User: Which surface of the target does this minibinder cover? The target is a cupin type-2 domain-containing protein from a Rhodospirillaceae bacterium.

Target: MRTRHRLRNPRCHTAPGRFSGRAGRQGVEPVRNEPNVRHIDDVEWETRPGRTDGVRWKLLVDSDRIPSHGFSLGILQFPAGTTLAAHHHGPQEIYWIREGEGELLIAGERQKVRPGSIIYIPENHVHGIANIGSRPLTIMWVFPTDTWAEVEYLFE

Starting binder: MSRRRRRRRYQLLRYRYRNADGEPRTIDTEVLIGNALSDDEIEIEIDPDEDVSDEVIERALELALQPFI

Model: It covers an exposed strand, a largely hydrophobic pocket and nearby loops. The binder's first strand pairs with target Y153 and F155, while its tail reaches among target L76, Y95, I139 and W141. All structures and binding effects here are computed, not measured, and may be mistaken.

User: What does R6Q+R14W+L63V do in the first round?

Model: Predicted affinity decreases sharply, and no reliable complex emerges. Originally, binder strand residue R14 forms a salt bridge with target E152, and helix residue L63 rests against target F155. Tryptophan cannot keep that bridge and valine has less reach, but their effects are inseparable from the loop substitution R6Q.

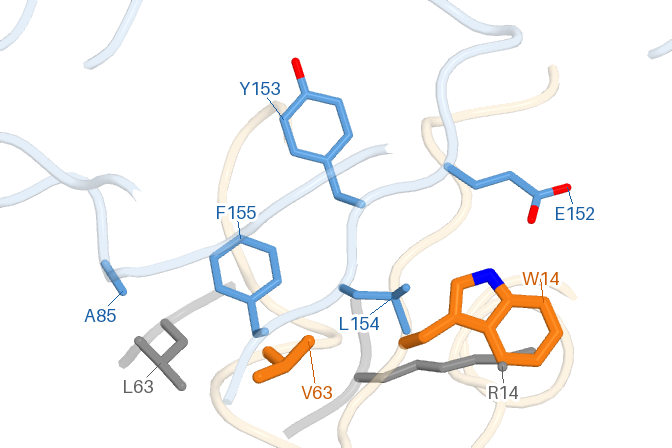
R14W and L63V near target E152 and F155, with old side chains gray, new ones orange and target residues blue. These views use one predicted model apiece and draw its polar contacts as dashes; some don't hold up in repeat predictions, and the text doesn't count them.

User: And R14L+L37H?

Model: The predicted effect is strongly negative, with no dependable placement. Binder loop residue L37 has no lasting contact to lose, so suspicion falls on removing R14's charge beside target E152.

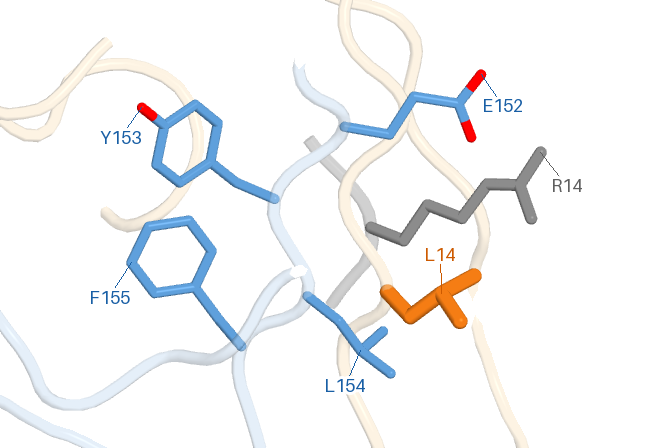
R14L overlaid on the parent structure near target E152 and L154.

User: What about R4Y+D40E+I42V?

Model: Predicted affinity is essentially unchanged, so the parent sequence stays. These binder loop positions contribute little: Y4 grazes target S63, V42 brushes target L7, and E40 loses faint contacts with target N9 and C12.

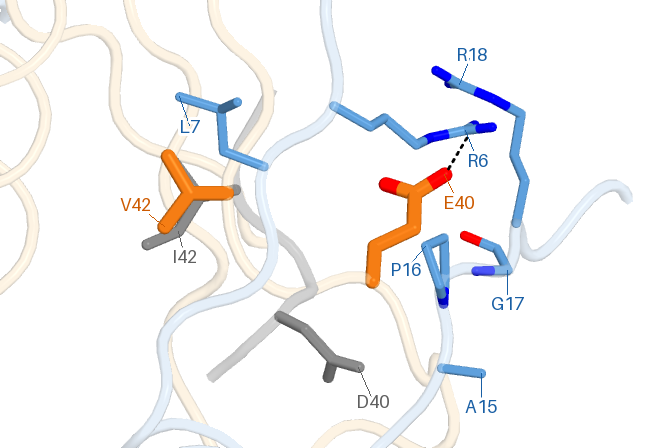
D40E and I42V near target R6 and L7, with the old binder superimposed.

User: How does R14M+P48K fare?

Model: It is far inferior by the score, and its placement is uncertain. Binder P48, in the third strand, only skims target T3. Methionine approaches R14's length but lacks its charge, which may matter beside target E152.

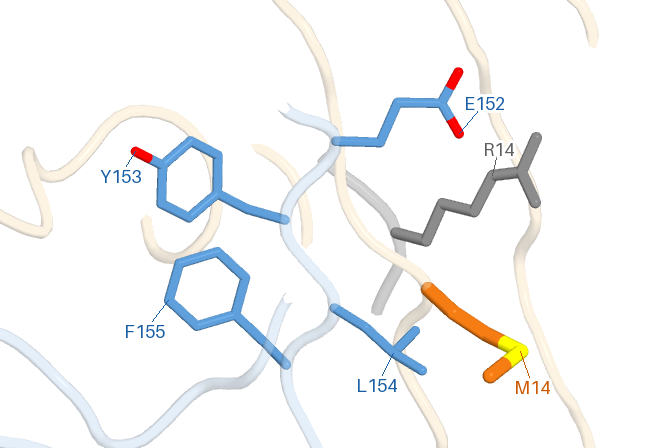
R14M overlaid on the parent structure beside target E152 to F155.

User: And L63Q+I69M?

Model: The modelled interaction gets much weaker, leaving no trustworthy arrangement. The binder's terminal I69 normally sits among target L76, Y95, I139 and W141. Flexible methionine may fit that pocket poorly, or polar Q63 may be a poor partner for target F155.

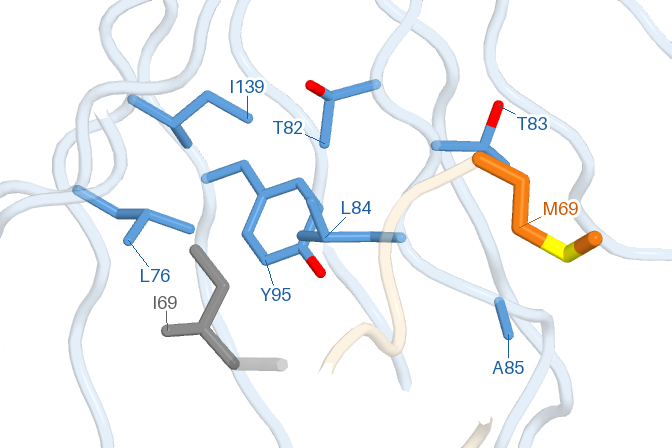
I69M overlaid on the parent structure near target L76, Y95 and I139.

User: What follows from Q11R+I46E?

Model: This variant is predicted to bind far more weakly, without a credible docking position. Binder strand residue Q11 hydrogen-bonds to target W148's backbone, and I46, in the third strand, touches target L7. Adding charge at either snug contact could be costly.

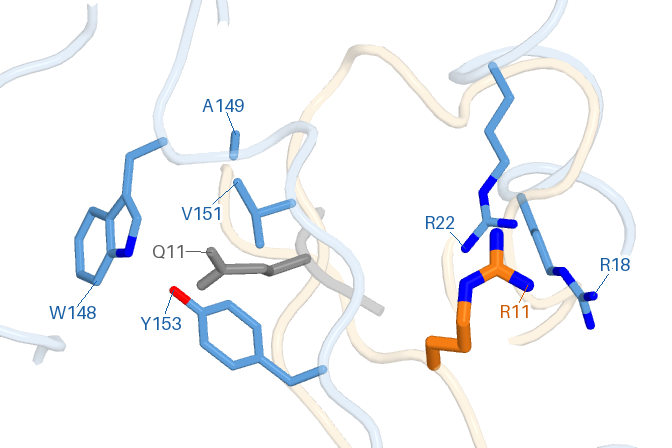
Q11R overlaid on the parent structure near target W148, A149 and Y153.

User: What about S38G+L65V?

Model: The predicted effect is neutral, and neither is kept. Binder loop position 38 still grazes target P49. Helix position 65 keeps its hydrogen bond to target R51 and adds another to R48, both through backbone atoms that need no particular side chain.

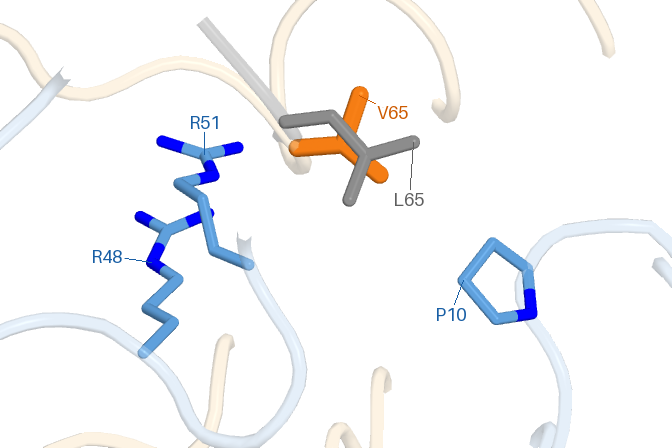
L65V near target R48 and R51.

User: And Q11W+L12Y+P48S?

Model: Predicted affinity decreases steeply, and the complex cannot be placed reliably. Binder Q11 normally nestles against target A149 and Y153, with L12 against target E152. Larger rings may crowd this strand pairing, though P48S could also contribute.

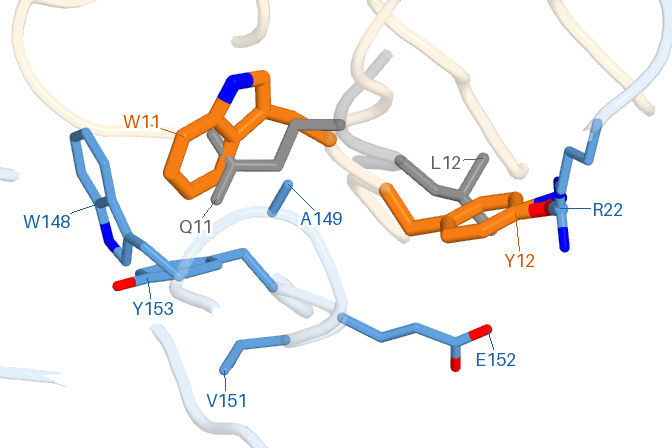
Q11W and L12Y near target W148, E152 and Y153.

User: How does R4W+L37Y+A64L compare?

Model: It is about level by the score and is not adopted. Binder W4 gains contacts with target V31 and R65 to P67, while Y37 brushes target P49. However, helix position 64 loses its backbone hydrogen bond to target R48, and binder L13 leaves target F155 as the binder moves. Gains and losses may cancel.

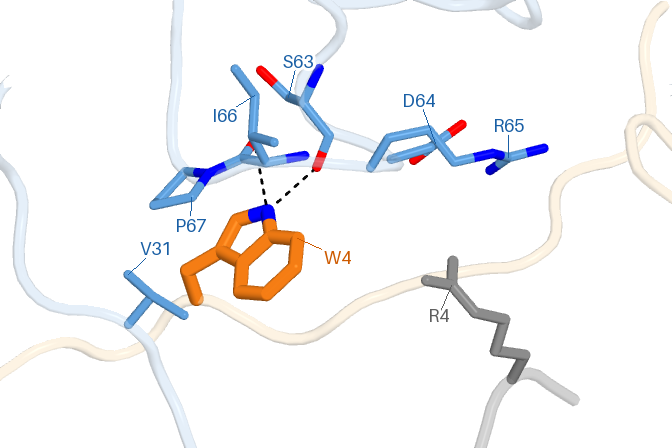
R4W near target V31 and S63 to P67, with the old binder superimposed.

User: And L37A+L65R?

Model: The modelled interaction gets stronger, making this the parent sequence. Binder A37 lightly touches target T47, and R65 retains the backbone hydrogen bond to target R51. Binder Q11 gains a hydrogen bond to target R48, so the benefit may be indirect.

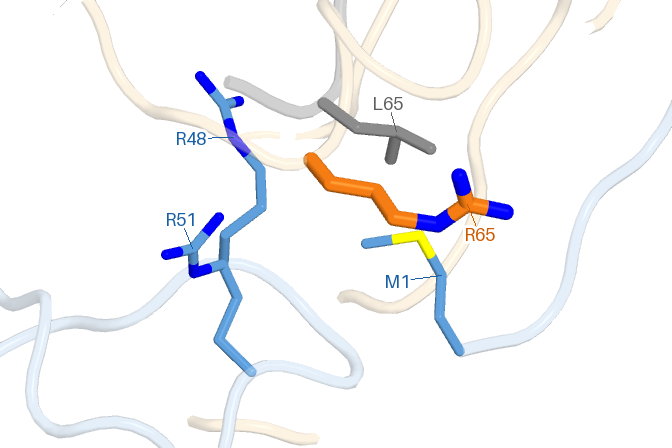
L65R near target M1, R48 and R51.

User: What does Y15V+E43V+L63I do?

Model: Its predicted effect is negative. The binder docks differently, with strand position 15 and helix position 63 both leaving target F155. Loop residue V43 still touches target R6 but cannot form glutamate's salt bridges with target R4 and R6. Either loss could matter.

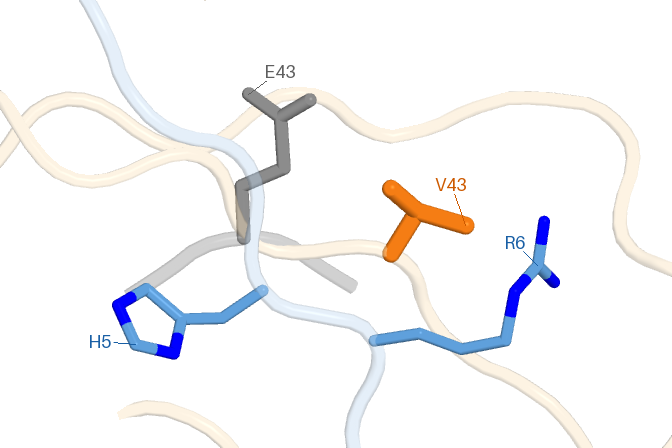
E43V near target H5 and R6, with the old binder superimposed.

User: And G34D+I46L?

Model: Predicted affinity hardly changes, so the parent sequence stands. Binder loop position 34 loses faint contacts, and position 46 loses backbone pairing with target R8. Repositioning brings binder Q11 against target A149 and binder P67 against target L84, perhaps compensating.

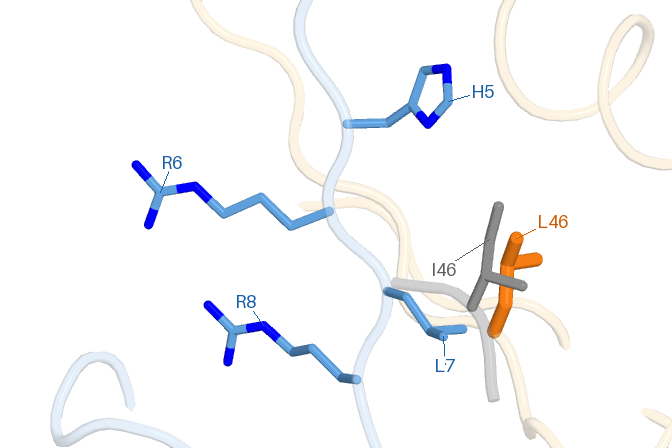
I46L near target H5 to R8.

User: What about R14N+Y15F?

Model: The pair is far inferior by the score, with no convincing complex. In this parent, binder R14 bonds to target Y153 and F155 only through its backbone, so a lost salt bridge cannot be the whole story. Asparagine favors strands less and may disturb that pairing. F15 keeps the ring that meets target F155 but drops the hydroxyl.

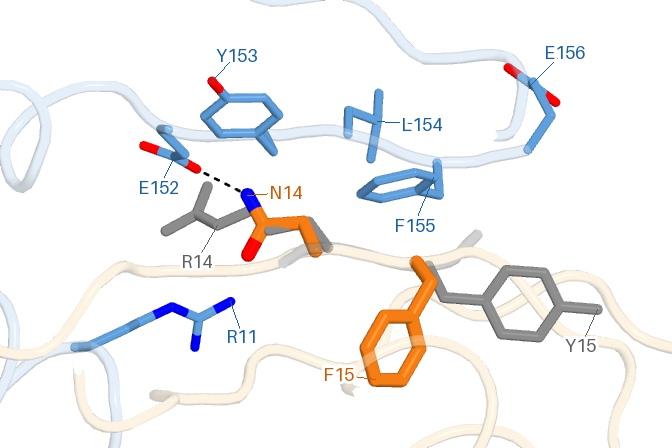
R14N and Y15F beside target E152 to E156.

User: And G34W+F68L?

Model: This variant is predicted to bind more weakly. In the binder's tail, L68 keeps touching target Y153 and F155 but loses phenylalanine's contacts with target L84, A85 and H87. Bulky W34 only skims the target, and binder I69 loses its backbone hydrogen bond to target H127 as the binder shifts. Either substitution could be responsible.

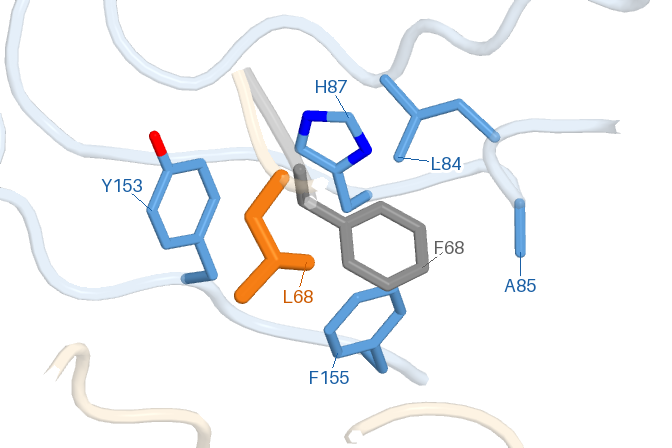
F68L near target H87, Y153 and F155.

User: How about P48F+E50D+F68P?

Model: Predicted affinity increases, and all three enter the parent sequence. Binder P68 also gives up target L84, A85 and H87, but preserves backbone hydrogen bonds to target W148 and Y153, suggesting the aromatic ring is dispensable. Neither F48 nor loop residue D50 makes lasting contact. A shift brings binder E43 against target P49 and lets binder Q66 bond to target A85's backbone, though no single substitution can be credited.

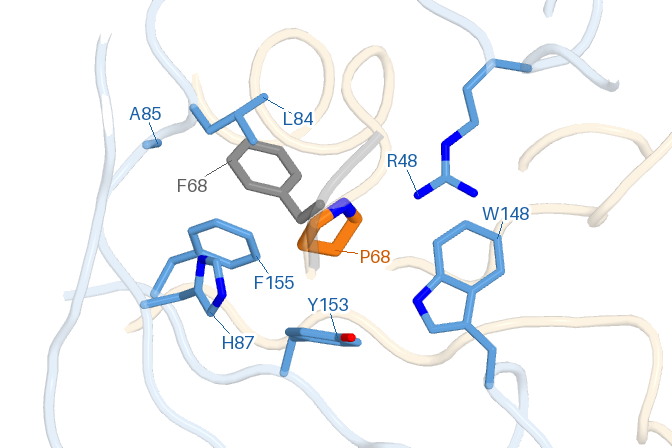
F68P near target W148, Y153 and F155.

User: And V31Y+R65K?

Model: The modelled interaction gets much weaker. Binder Y31, in the second strand, still meets target R48, but K65 loses arginine's contacts with target M1 and R51. Binder A64 and Q66 also lose hydrogen bonds. Since valine is tolerated at 65 earlier, crowding by tyrosine is a plausible cause.

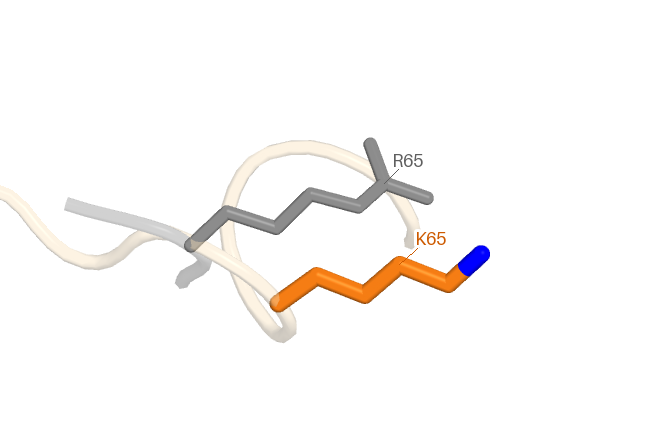
R65K, with the old binder superimposed and no target residue close enough to draw.

User: What does D47E+P68A do?

Model: It is superior by the score and becomes the parent sequence. In the binder's third strand, D47 only grazes target R6, whereas the longer E47 forms a salt bridge with target R4. Binder A68 loses target F155 but keeps its backbone hydrogen bonds, again suggesting that bulk is unnecessary there. Either substitution may supply the gain.

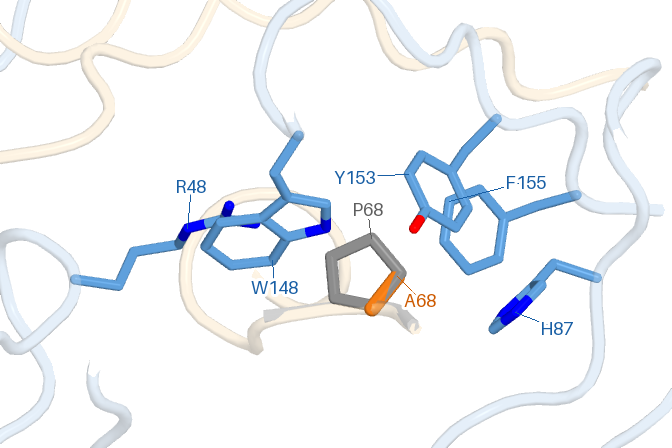
P68A near target W148, Y153 and F155.

User: And L32I+D39M+E47H?

Model: The predicted effect is strongly negative. Binder H47 loses the salt bridge with target R4, loop residue M39 loses a faint contact with target P10, and strand position 32 stays off the interface. Binder Q11 also lets go of target W148, A149 and Y153. These losses apparently outweigh a restored bridge between binder R14 and target E152.

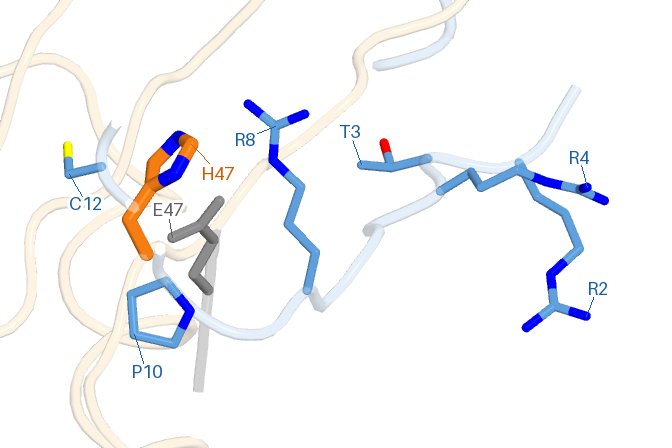
E47H near target R4, R8 and P10.

User: What about L12K+R16S+D50E?

Model: Predicted affinity decreases greatly. Binder K12 keeps leucine's contacts, and E50 gains backbone pairing with target M1. On the binder's first strand, S16 still bonds to target F155 but loses arginine's contact with target L154 and salt bridge with target E156, a plausible but unisolated cause.

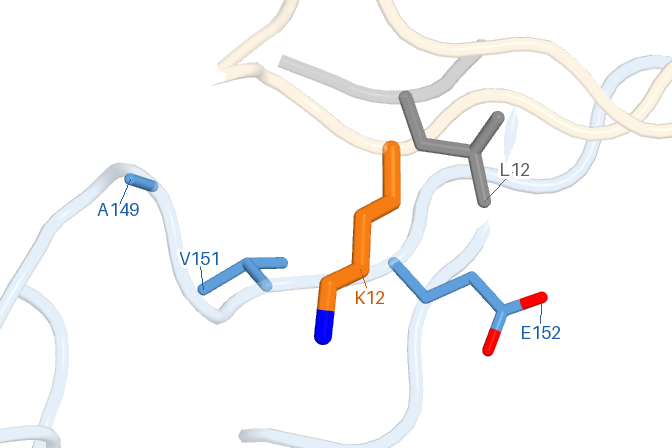
L12K near target A149, V151 and E152.

User: Which design is best overall?

Model: The one from round 17, carrying L37A+D47E+P48F+E50D+L65R+F68A. It is predicted to bind far more tightly than the start, with a confidently modelled interface.

Final binder: MSRRRRRRRYQLLRYRYRNADGEPRTIDTEVLIGNAASDDEIEIEIEFDDDVSDEVIERALELARQPAI

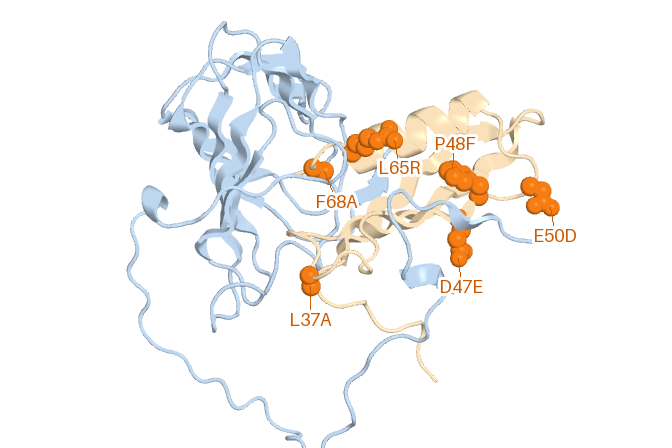
The final complex, with the target pale blue, the binder pale orange and substituted side chains as orange spheres.

User: What does this target want from a binder?

Model: The predictions favor an intact binder strand from 11 to 16, paired with target Y153 and F155. That means polar Q11 near target W148, hydrophobic or aromatic residues at 12, 13 and 15, and arginines at 14 and 16 beside the target's acidic edge. They also favor binder L63 against target F155, compact V31 against target R48, and glutamate at 47 facing target R4. In the tail, a small residue suffices at 68, while branched, hydrophobic I69 fills the pocket.

Substitutions always come in groups here, so individual preferences remain inferences. The predictions argue against replacing binder R14, enlarging Q11, removing the charges at 16 and 47, or disturbing I69 and the contacts around target F155.